The target is a DUF1330 domain-containing protein from Halomonadaceae.

Target sequence: MSHVYVVGQVTVNDPERWLDYVERIPETLASWGGEVIMRGQRASTLAGQPGHPNIVMLRFPDMHAVEQWYDSPEYQALIPLRDAAAQVDLAAYEG

Starting minibinder: QFVYLSREEREREAERLLYEFLDLIESGDFTEEERERKAEFAIRAFERARETGDYSLFIELARALIEKLSQ

Structure prediction before any mutation:
């Protein structure tokens, strides 16, 4: 069974707001089967020009779950905090 | 063989970053109140990482804190 992965590439501008945002994310994911499966930092650039030093990866059961999560009132309410805290490129990938 | 940061290696990197940040705010031009607030945040974030095992988040935060001091 395949999954869908939501990958965030992140430059943190306000660490206190970013921590606040990150701490609120798990409760928005649970209803849709989403889970944070990885968080990391760029160790090396092997090719190209990556724009952000940090990565987070979420796993969902399918694209419907991703869309329901992203459009949920609970997550949408956090977007102002996210944008105040960081520059984020966020995209979904089918696995 | 792979060169990965194990959980223990991430903890050590997190500790290194914590102490680096604390040293920087001690030597910086901050009021005592500013220094206490910055230290308190960093220490709380590190303790959270120890409790949750999520040192990657702490490293992300700590690098941003240190980078912000150079602006």
């Amino acid at each position: 069974m395949s999954h869908v992965y939501v990958v965030g590439q992140v430059t943190v501008n306000d660490p206190e707001r970013w921590l606040d945002y990150v701490e609120r994310i798990p409760e928005t994911l649970a209803s849709w089967g989403g889970e944070v499966i990885m968080r990391g930092q760029r160790a090396s650039t092997l090719a190209g020009q990556p724009g952000h030093p940090n990565i987070v990866m979420l796993r969902f059961p399918d694209m419907h779950a991703v869309e329901q999560w992203y459009d949920s009132p609970e997550y949408q309410a956090l977007i102002p905090l996210r944008d105040a805290a960081a520059q984020v490129d966020l995209a979904a990938y089918e696995g | 063989q792979f060169v990965y940061l194990s959980r223990e290696e991430r903890e050590r990197e997190a500790e290194r970053l914590l102490y680096e940040f604390l040293d920087l705010i001690e030597s910086g031009d901050f009021t005592e109140e500013e220094r206490e607030r910055k230290a308190e945040f960093a220490i709380r974030a590190f303790e959270r990482a120890r409790e949750t095992g999520d040192y990657s988040l702490f490293i992300e935060l700590a690098r941003a804190l240190i980078e912000k001091l150079s602006q």

Nothing here was measured: every structure and outcome is a computed prediction.

The first candidate, A64F+L65V, ranked far worse than the starting design, which stayed on as the template, the best design so far and the base for further swaps. Both positions lie in the binder's third helix, where A64 had rested against target V12 and L65 against target P15. After the swaps, the binder could not be placed on the target with confidence. A phenyl ring may have been too bulky for an alanine's space, or valine too short to cover the proline, but the pair could not separate these explanations.

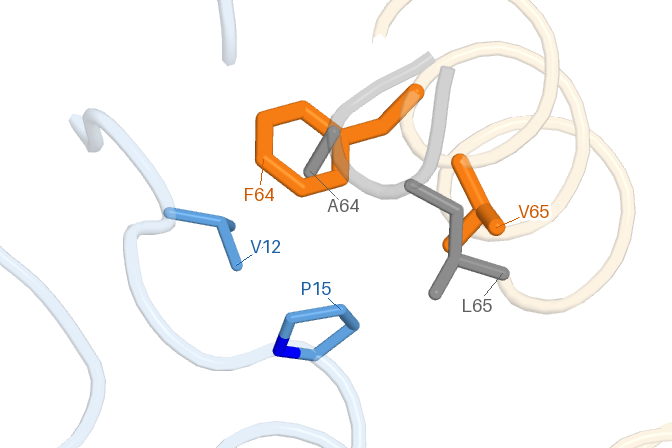
A64F+L65V beside target V12 and P15, with old side chains in gray, new ones in orange and target residues in blue. Here and below, any dashes link polar atoms that lie close in one sampled model; the discussion ignores those that don't recur across predictions.

E60G+L61R was predicted to be very damaging. In the template's third helix, E60 touched target V12 and N54, hydrogen-bonded to target W18 and formed a salt bridge with target R39. Its neighbor L61 lay on the target's P15, W18 and L19. Glycine removed one side chain altogether, while arginine brought a charge to a nonpolar patch, and either could explain why no reliable complex emerged.

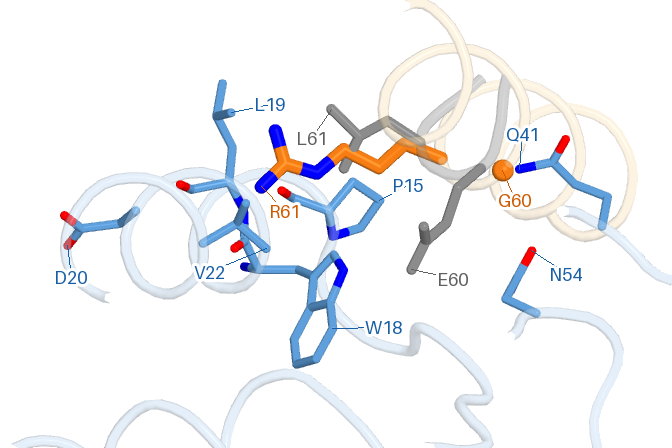
E60G+L61R laid onto the template's pose, with target P15, W18, L19, D20, V22, Q41 and N54.

With I59T+L65I, also in the third helix, the design became a much poorer predicted binder. Binder I59 had leaned on target Q41, and binder L65 on target P15, but the candidate's position on the target was uncertain. Threonine offers less nonpolar surface than isoleucine. Isoleucine matches leucine in size but branches closer to the backbone, so even that conservative swap may have spoiled a fit.

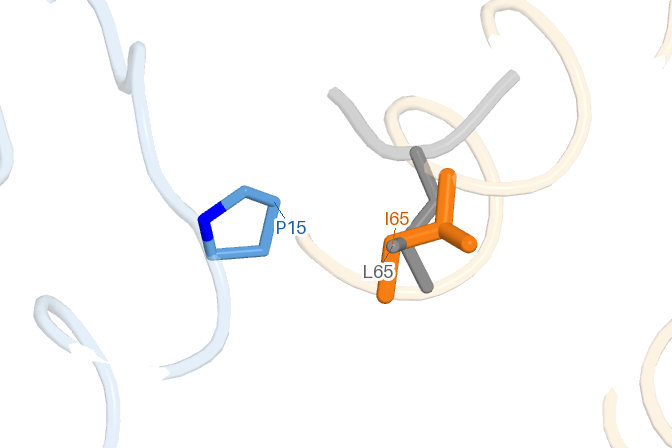
The L65I swap next to target P15.

R10M+F41L ranked far below the template. R10, in the binder's first helix, had donated a hydrogen bond to target Q41, and F41, in its second, had spread across target P15, E16 and L19. The candidate gave no trustworthy binding arrangement. Methionine cannot supply arginine's hydrogen bond, and leucine covers less area than a phenyl ring, so either loss may have contributed.

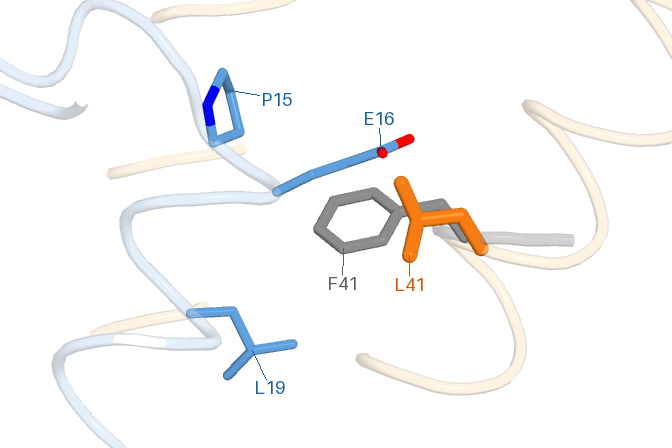
F41L superimposed on the template's pose, with target P15, E16 and L19.

E60M+A64I was a poorer predicted binder. Binder M60 still lay against target R39 and N54, but it lacked the glutamate's salt bridge, its hydrogen bond to target W18 and its contact with target V12. Binder I64 touched that valine, as the alanine had. Elsewhere, binder L57 gained contact with target L19, while binder F41 lost target P15 and binder S56 lost its hydrogen bonds to target R39 and Q41. The thinning of this polar network is a plausible cause, though neither swap was tested alone.

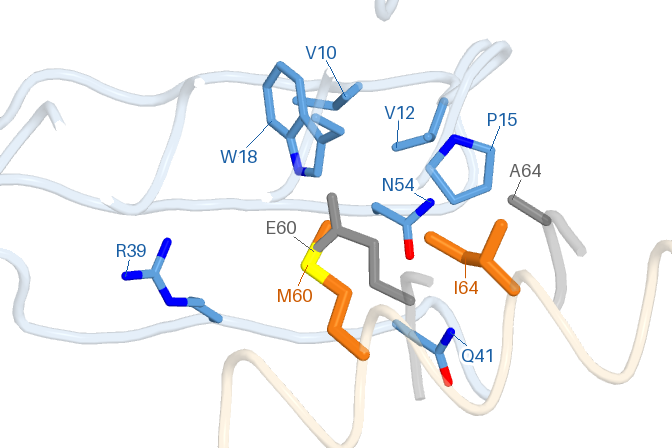
E60M+A64I among target V10, V12, P15, W18, R39, Q41 and N54.

The single swap K68F ranked worse. Near the end of the binder's third helix, K68 had hydrogen-bonded to the backbone of target N13. Phenylalanine has no side-chain donor, and its ring found no lasting contact of its own. This suggested that the position was better served by a flexible, polar side chain than by an aromatic one.

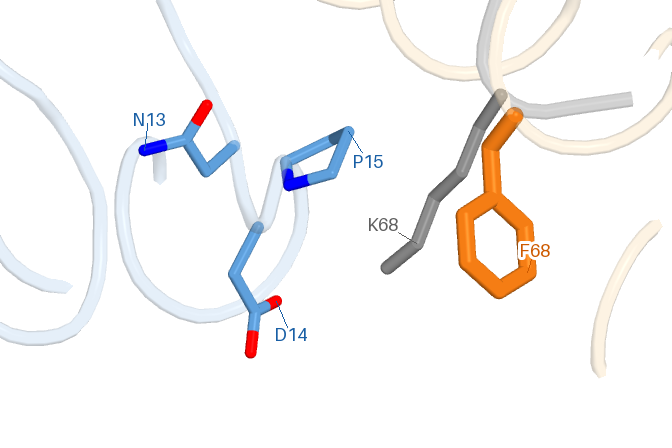
K68F near target N13, D14 and P15.

G28S+K68Q was predicted to be advantageous and became the new template. Binder position 28 sits in a loop and made no persistent contact with the target as either glycine or serine. At binder position 68, the lysine's hydrogen bond to target N13 gave way to glutamine packing against target P15. Glutamine may have fitted this edge more snugly while remaining polar, and serine may have made the loop less floppy. Since the swaps came together, neither could claim the gain.

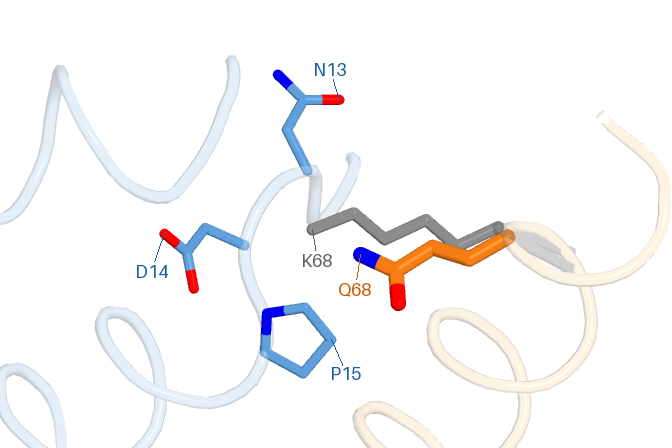
K68Q alongside target N13, D14 and P15.

L61W+R63T ranked far worse than this new template. In the binder's third helix, L61 had been nestled among target P15, W18 and L19, whereas R63 only grazed target Q41. No dependable placement was found for the candidate. Crowding by the large tryptophan is a natural suspect, although threonine also favors a helix less than arginine does and could have added to the harm.

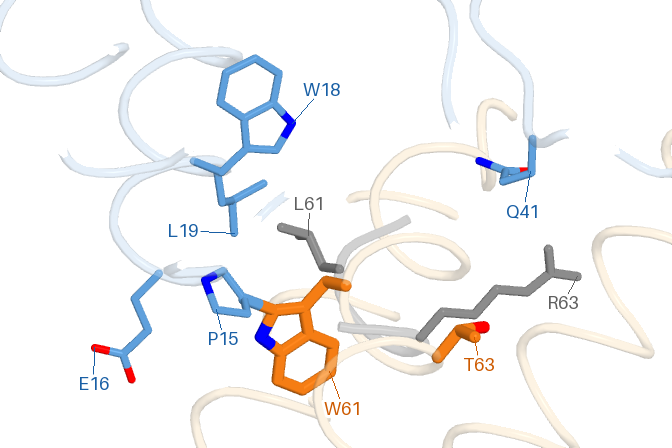
L61W+R63T with target P15, E16, W18, L19 and Q41.

R48E+S56N was predicted to be damaging. From the binder's second helix, R48 had lain along target L19 and E23 and formed a salt bridge with the latter. Glutamate gave up those contacts and put a negative charge close to the target's own. In the third helix, binder N56 kept the serine's packing on target R39 and the backbone-mediated hydrogen bonds with target R39 and Q41, but dropped a side-chain hydrogen bond to that glutamine. Charge repulsion probably played a part, and the missing bond may have too.

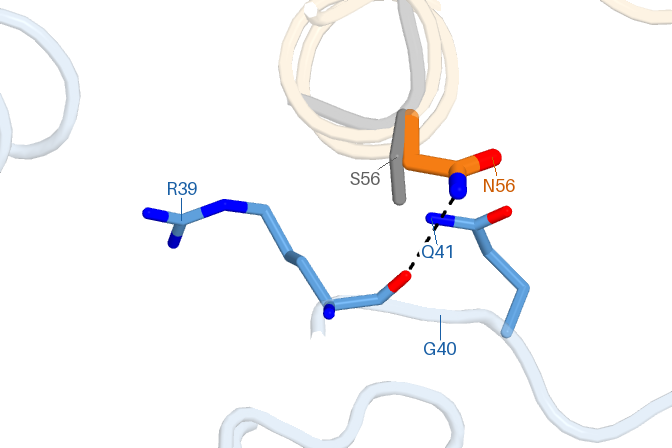
S56N beside target R39, G40 and Q41.

R10Q+R37D made for a much poorer predicted binder. Binder R10 had no stable target contact in this template, and glutamine made none either. In the second helix, binder R37 had formed a salt bridge with target E16, which aspartate could not maintain. Binder S56 also lost its hydrogen bond to the backbone of target R39, while binder L57 picked up target L19. Reversing a charge that faced an acidic residue was a likely cost, though an indirect effect from position 10 could not be excluded.

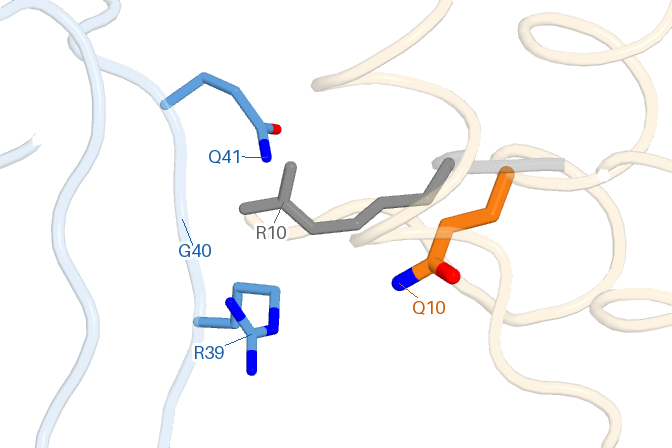
R10Q shown with target R39, G40 and Q41.

R35K ranked worse than the template. This position in the binder's second helix had no sustained contact with the target before or after, and the swap preserved the positive charge. The contacts did not explain the result.

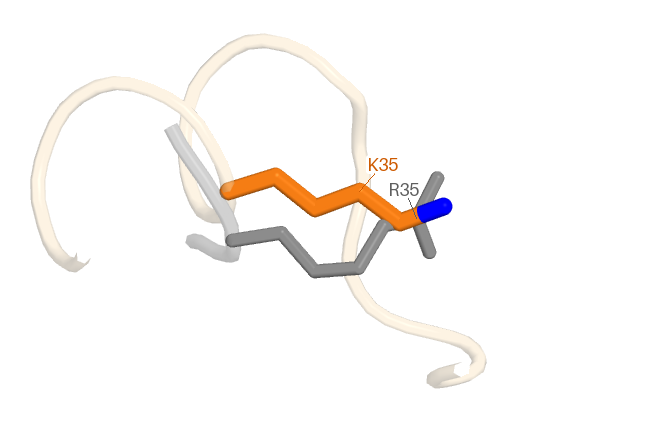
R35K, with no target residue near enough to be drawn.

The prediction for E60L+R63P was severely damaging. Binder E60 had made polar links to target W18 and R39, and binder R63 had just brushed target Q41, but with the swaps there was no well-defined complex to inspect. Leucine can make neither of the glutamate's links. Proline lacks the backbone hydrogen a helix normally uses, so it may also have distorted the third helix, which supplied much of the binding surface.

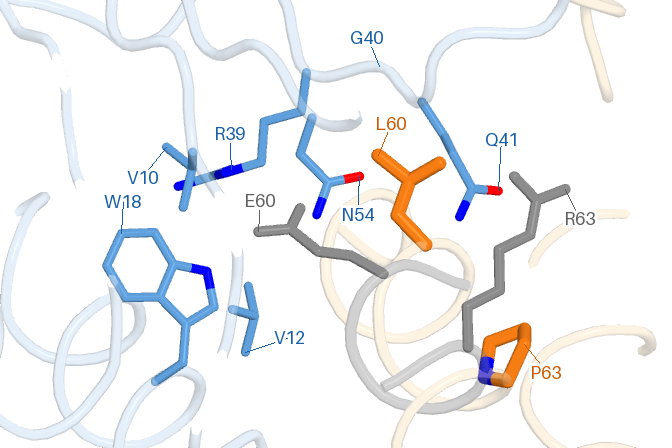
E60L+R63P with target V10, V12, W18, R39, G40, Q41 and N54.

On its own, L57E produced a far poorer predicted binder. Early in the binder's third helix, L57 had packed against target V22 and R39, and with glutamate there the binder no longer docked convincingly. An acid near an arginine might look like an easy salt bridge. The likelier reading is that this spot needed nonpolar packing against the valine and the arginine's long side chain, where a charged group would be costly to bury.

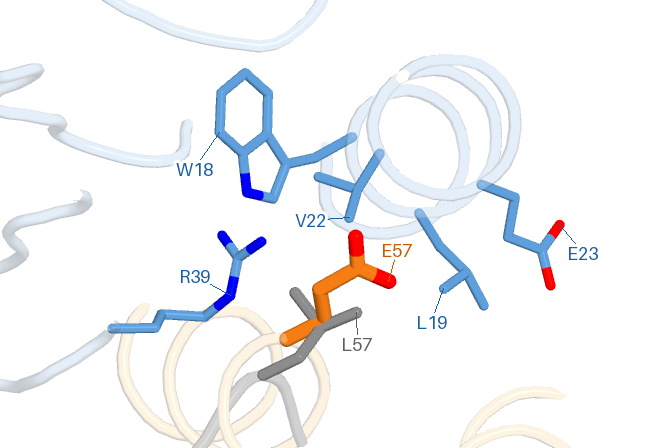
L57E overlaid on the template's pose, with target W18, L19, V22, E23 and R39.

F41Q+S56H ranked much worse. Binder F41 had covered target P15, E16 and L19, and the small binder S56 had sat close enough to hydrogen-bond with target R39 and Q41. The candidate's placement was too uncertain to read new contacts from. Glutamine may have been too polar to replace the ring, and histidine too large for the serine's close approach. Both positions had now been changed twice without benefit, though always alongside another swap.

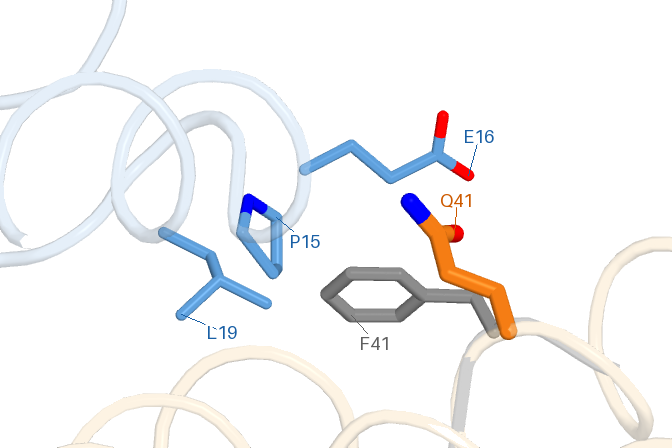
The binder's F41Q swap laid onto the template's pose, with target P15, E16 and L19.

A45P was predicted to be tolerated, ranking about level with the template, and was not carried forward. In the binder's second helix, A45 had only skimmed target L19. Proline packed against it more fully, while binder L61 lost contact with target W18. The gain and loss may have offset each other, and proline's usual cost within a helix did not show in the overall outcome.

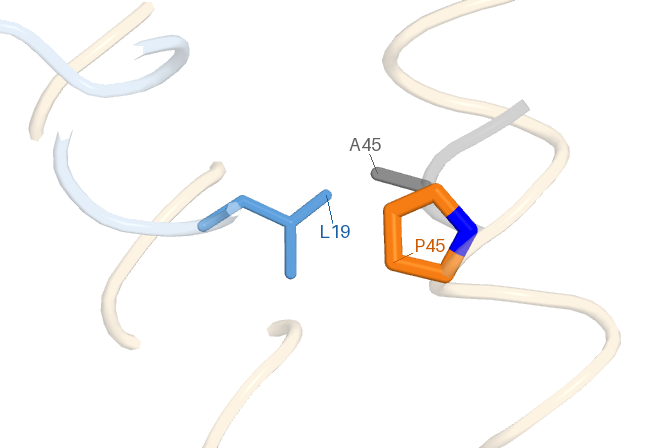
A45P next to target L19.

R48Y gave a better predicted binder and was adopted as the template. Tyrosine kept the arginine's packing against target L19 and E23 but gave up its salt bridge. Binder R44, a turn away in the second helix, now formed salt bridges with target D20 and E23. Binder D54 also gained packing against target R39, while binder E60 lost touch with target V12. The benefit plausibly came from a division of labor, with the ring covering the target helix and a nearby arginine pairing with its acids.

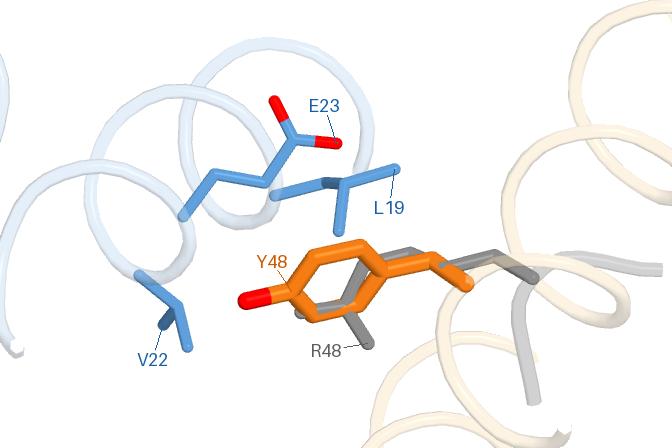
R48Y against target L19, V22 and E23.

L61I+A64V ranked better, and both swaps joined the template. Binder I61 kept contact with target L19 but no longer reached target P15 or W18 as leucine had. Binder V64 held on to target V12 and added target P15, and binder E60 regained its contact with target V12. The two positions are about a helical turn apart, and they seemed to share out the same nonpolar patch in a new way. Phenylalanine and isoleucine at position 64 had both appeared in poorer candidates, so a modest increase in size may have suited it best, though each came with a different partner swap.

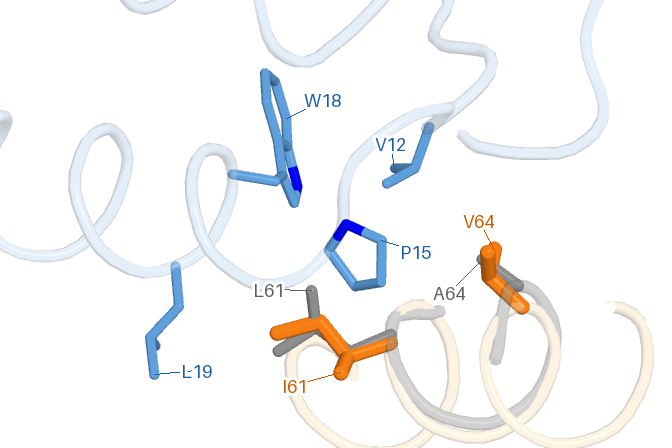
L61I+A64V with target V12, P15, W18 and L19.

I59F+R63D was predicted to be damaging. In the binder's third helix, I59 had packed against target Q41, whereas the larger phenylalanine scarcely reached it. Binder position 63 stayed at the fringe of that same glutamine as either arginine or aspartate, and binder E60 gained packing against target W18. Looser contact at position 59 may have been responsible, as may aspartate's weak preference for helices.

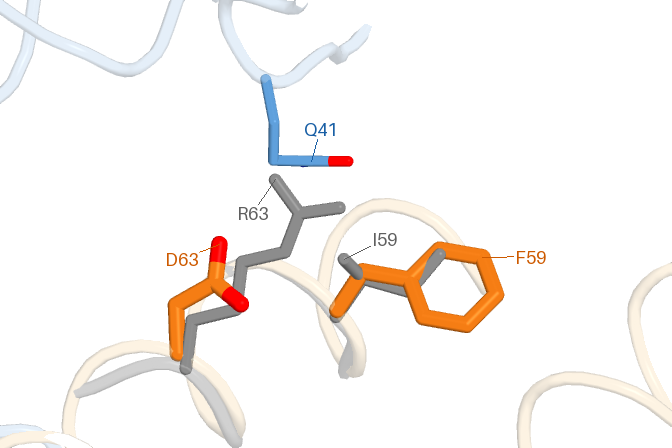
I59F+R63D beside target Q41.

Q1N+F46Y ranked about the same as the template, which was left unchanged. Neither the binder's first residue nor position 46 in its second helix engaged the target consistently, before or after. A neutral outcome was in keeping with conservative swaps away from the contact surface.

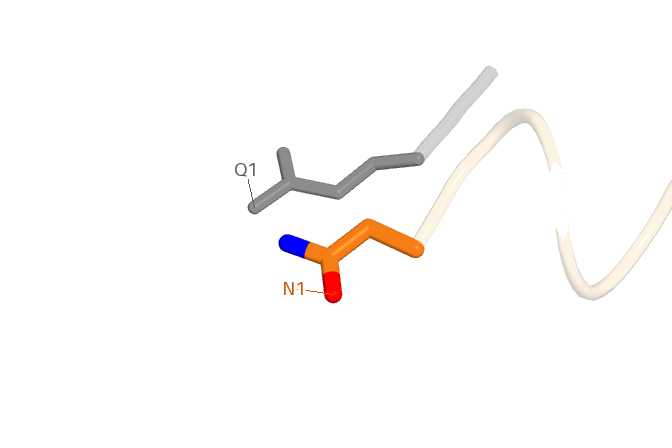
Q1N, with no target residue close enough to appear.

The best design overall carried G28S+R48Y+L61I+A64V+K68Q. It was a far better predicted binder than the starting design, and its interface was modelled with confidence.

Final sequence: QFVYLSREEREREAERLLYEFLDLIESSDFTEEERERKAEFAIRAFEYARETGDYSLFIEIARVLIEQLSQ

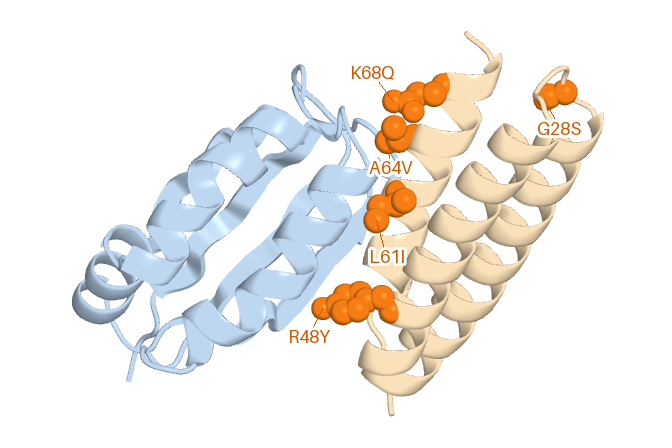
The whole final complex, with the target in pale blue, the binder in pale orange and side chains that differ from the start as orange spheres.

For this target, the predictions favored a closely fitted, largely nonpolar surface facing V12 and the helix running from P15 to E23. The binder supplied it with aromatic rings at F41 and Y48 and aliphatic side chains at L57, I61, V64 and L65. Single swaps gave the clearest support for leucine over glutamate at position 57 and tyrosine over arginine at 48, while isoleucine at 61 and valine at 64 were favored as a pair.

Around that surface, the predictions favored matched polar groups. In the final complex, binder R44 paired with target D20 and E23, and binder D54, in a loop, paired with target R39. A small serine at binder position 56 hydrogen-bonded to the target strand at R39 and Q41, with binder I59 packed against that glutamine. Binder E60 kept its hydrogen bond to target W18, though no longer its salt bridge, and binder Q68 now hydrogen-bonded to the backbone of target N13, as lysine once had.

The predictions argued most directly against an acid at binder position 57 and a phenyl ring at 68, and, for reasons the contacts did not reveal, against lysine at 35. With less certainty, because the swaps came in pairs, they also disfavored acids at binder positions 37 and 48 facing the target's acidic helix, bulky or charged residues at 61, a large ring at 64, and replacing the binder's F41, S56, I59, E60 or L65.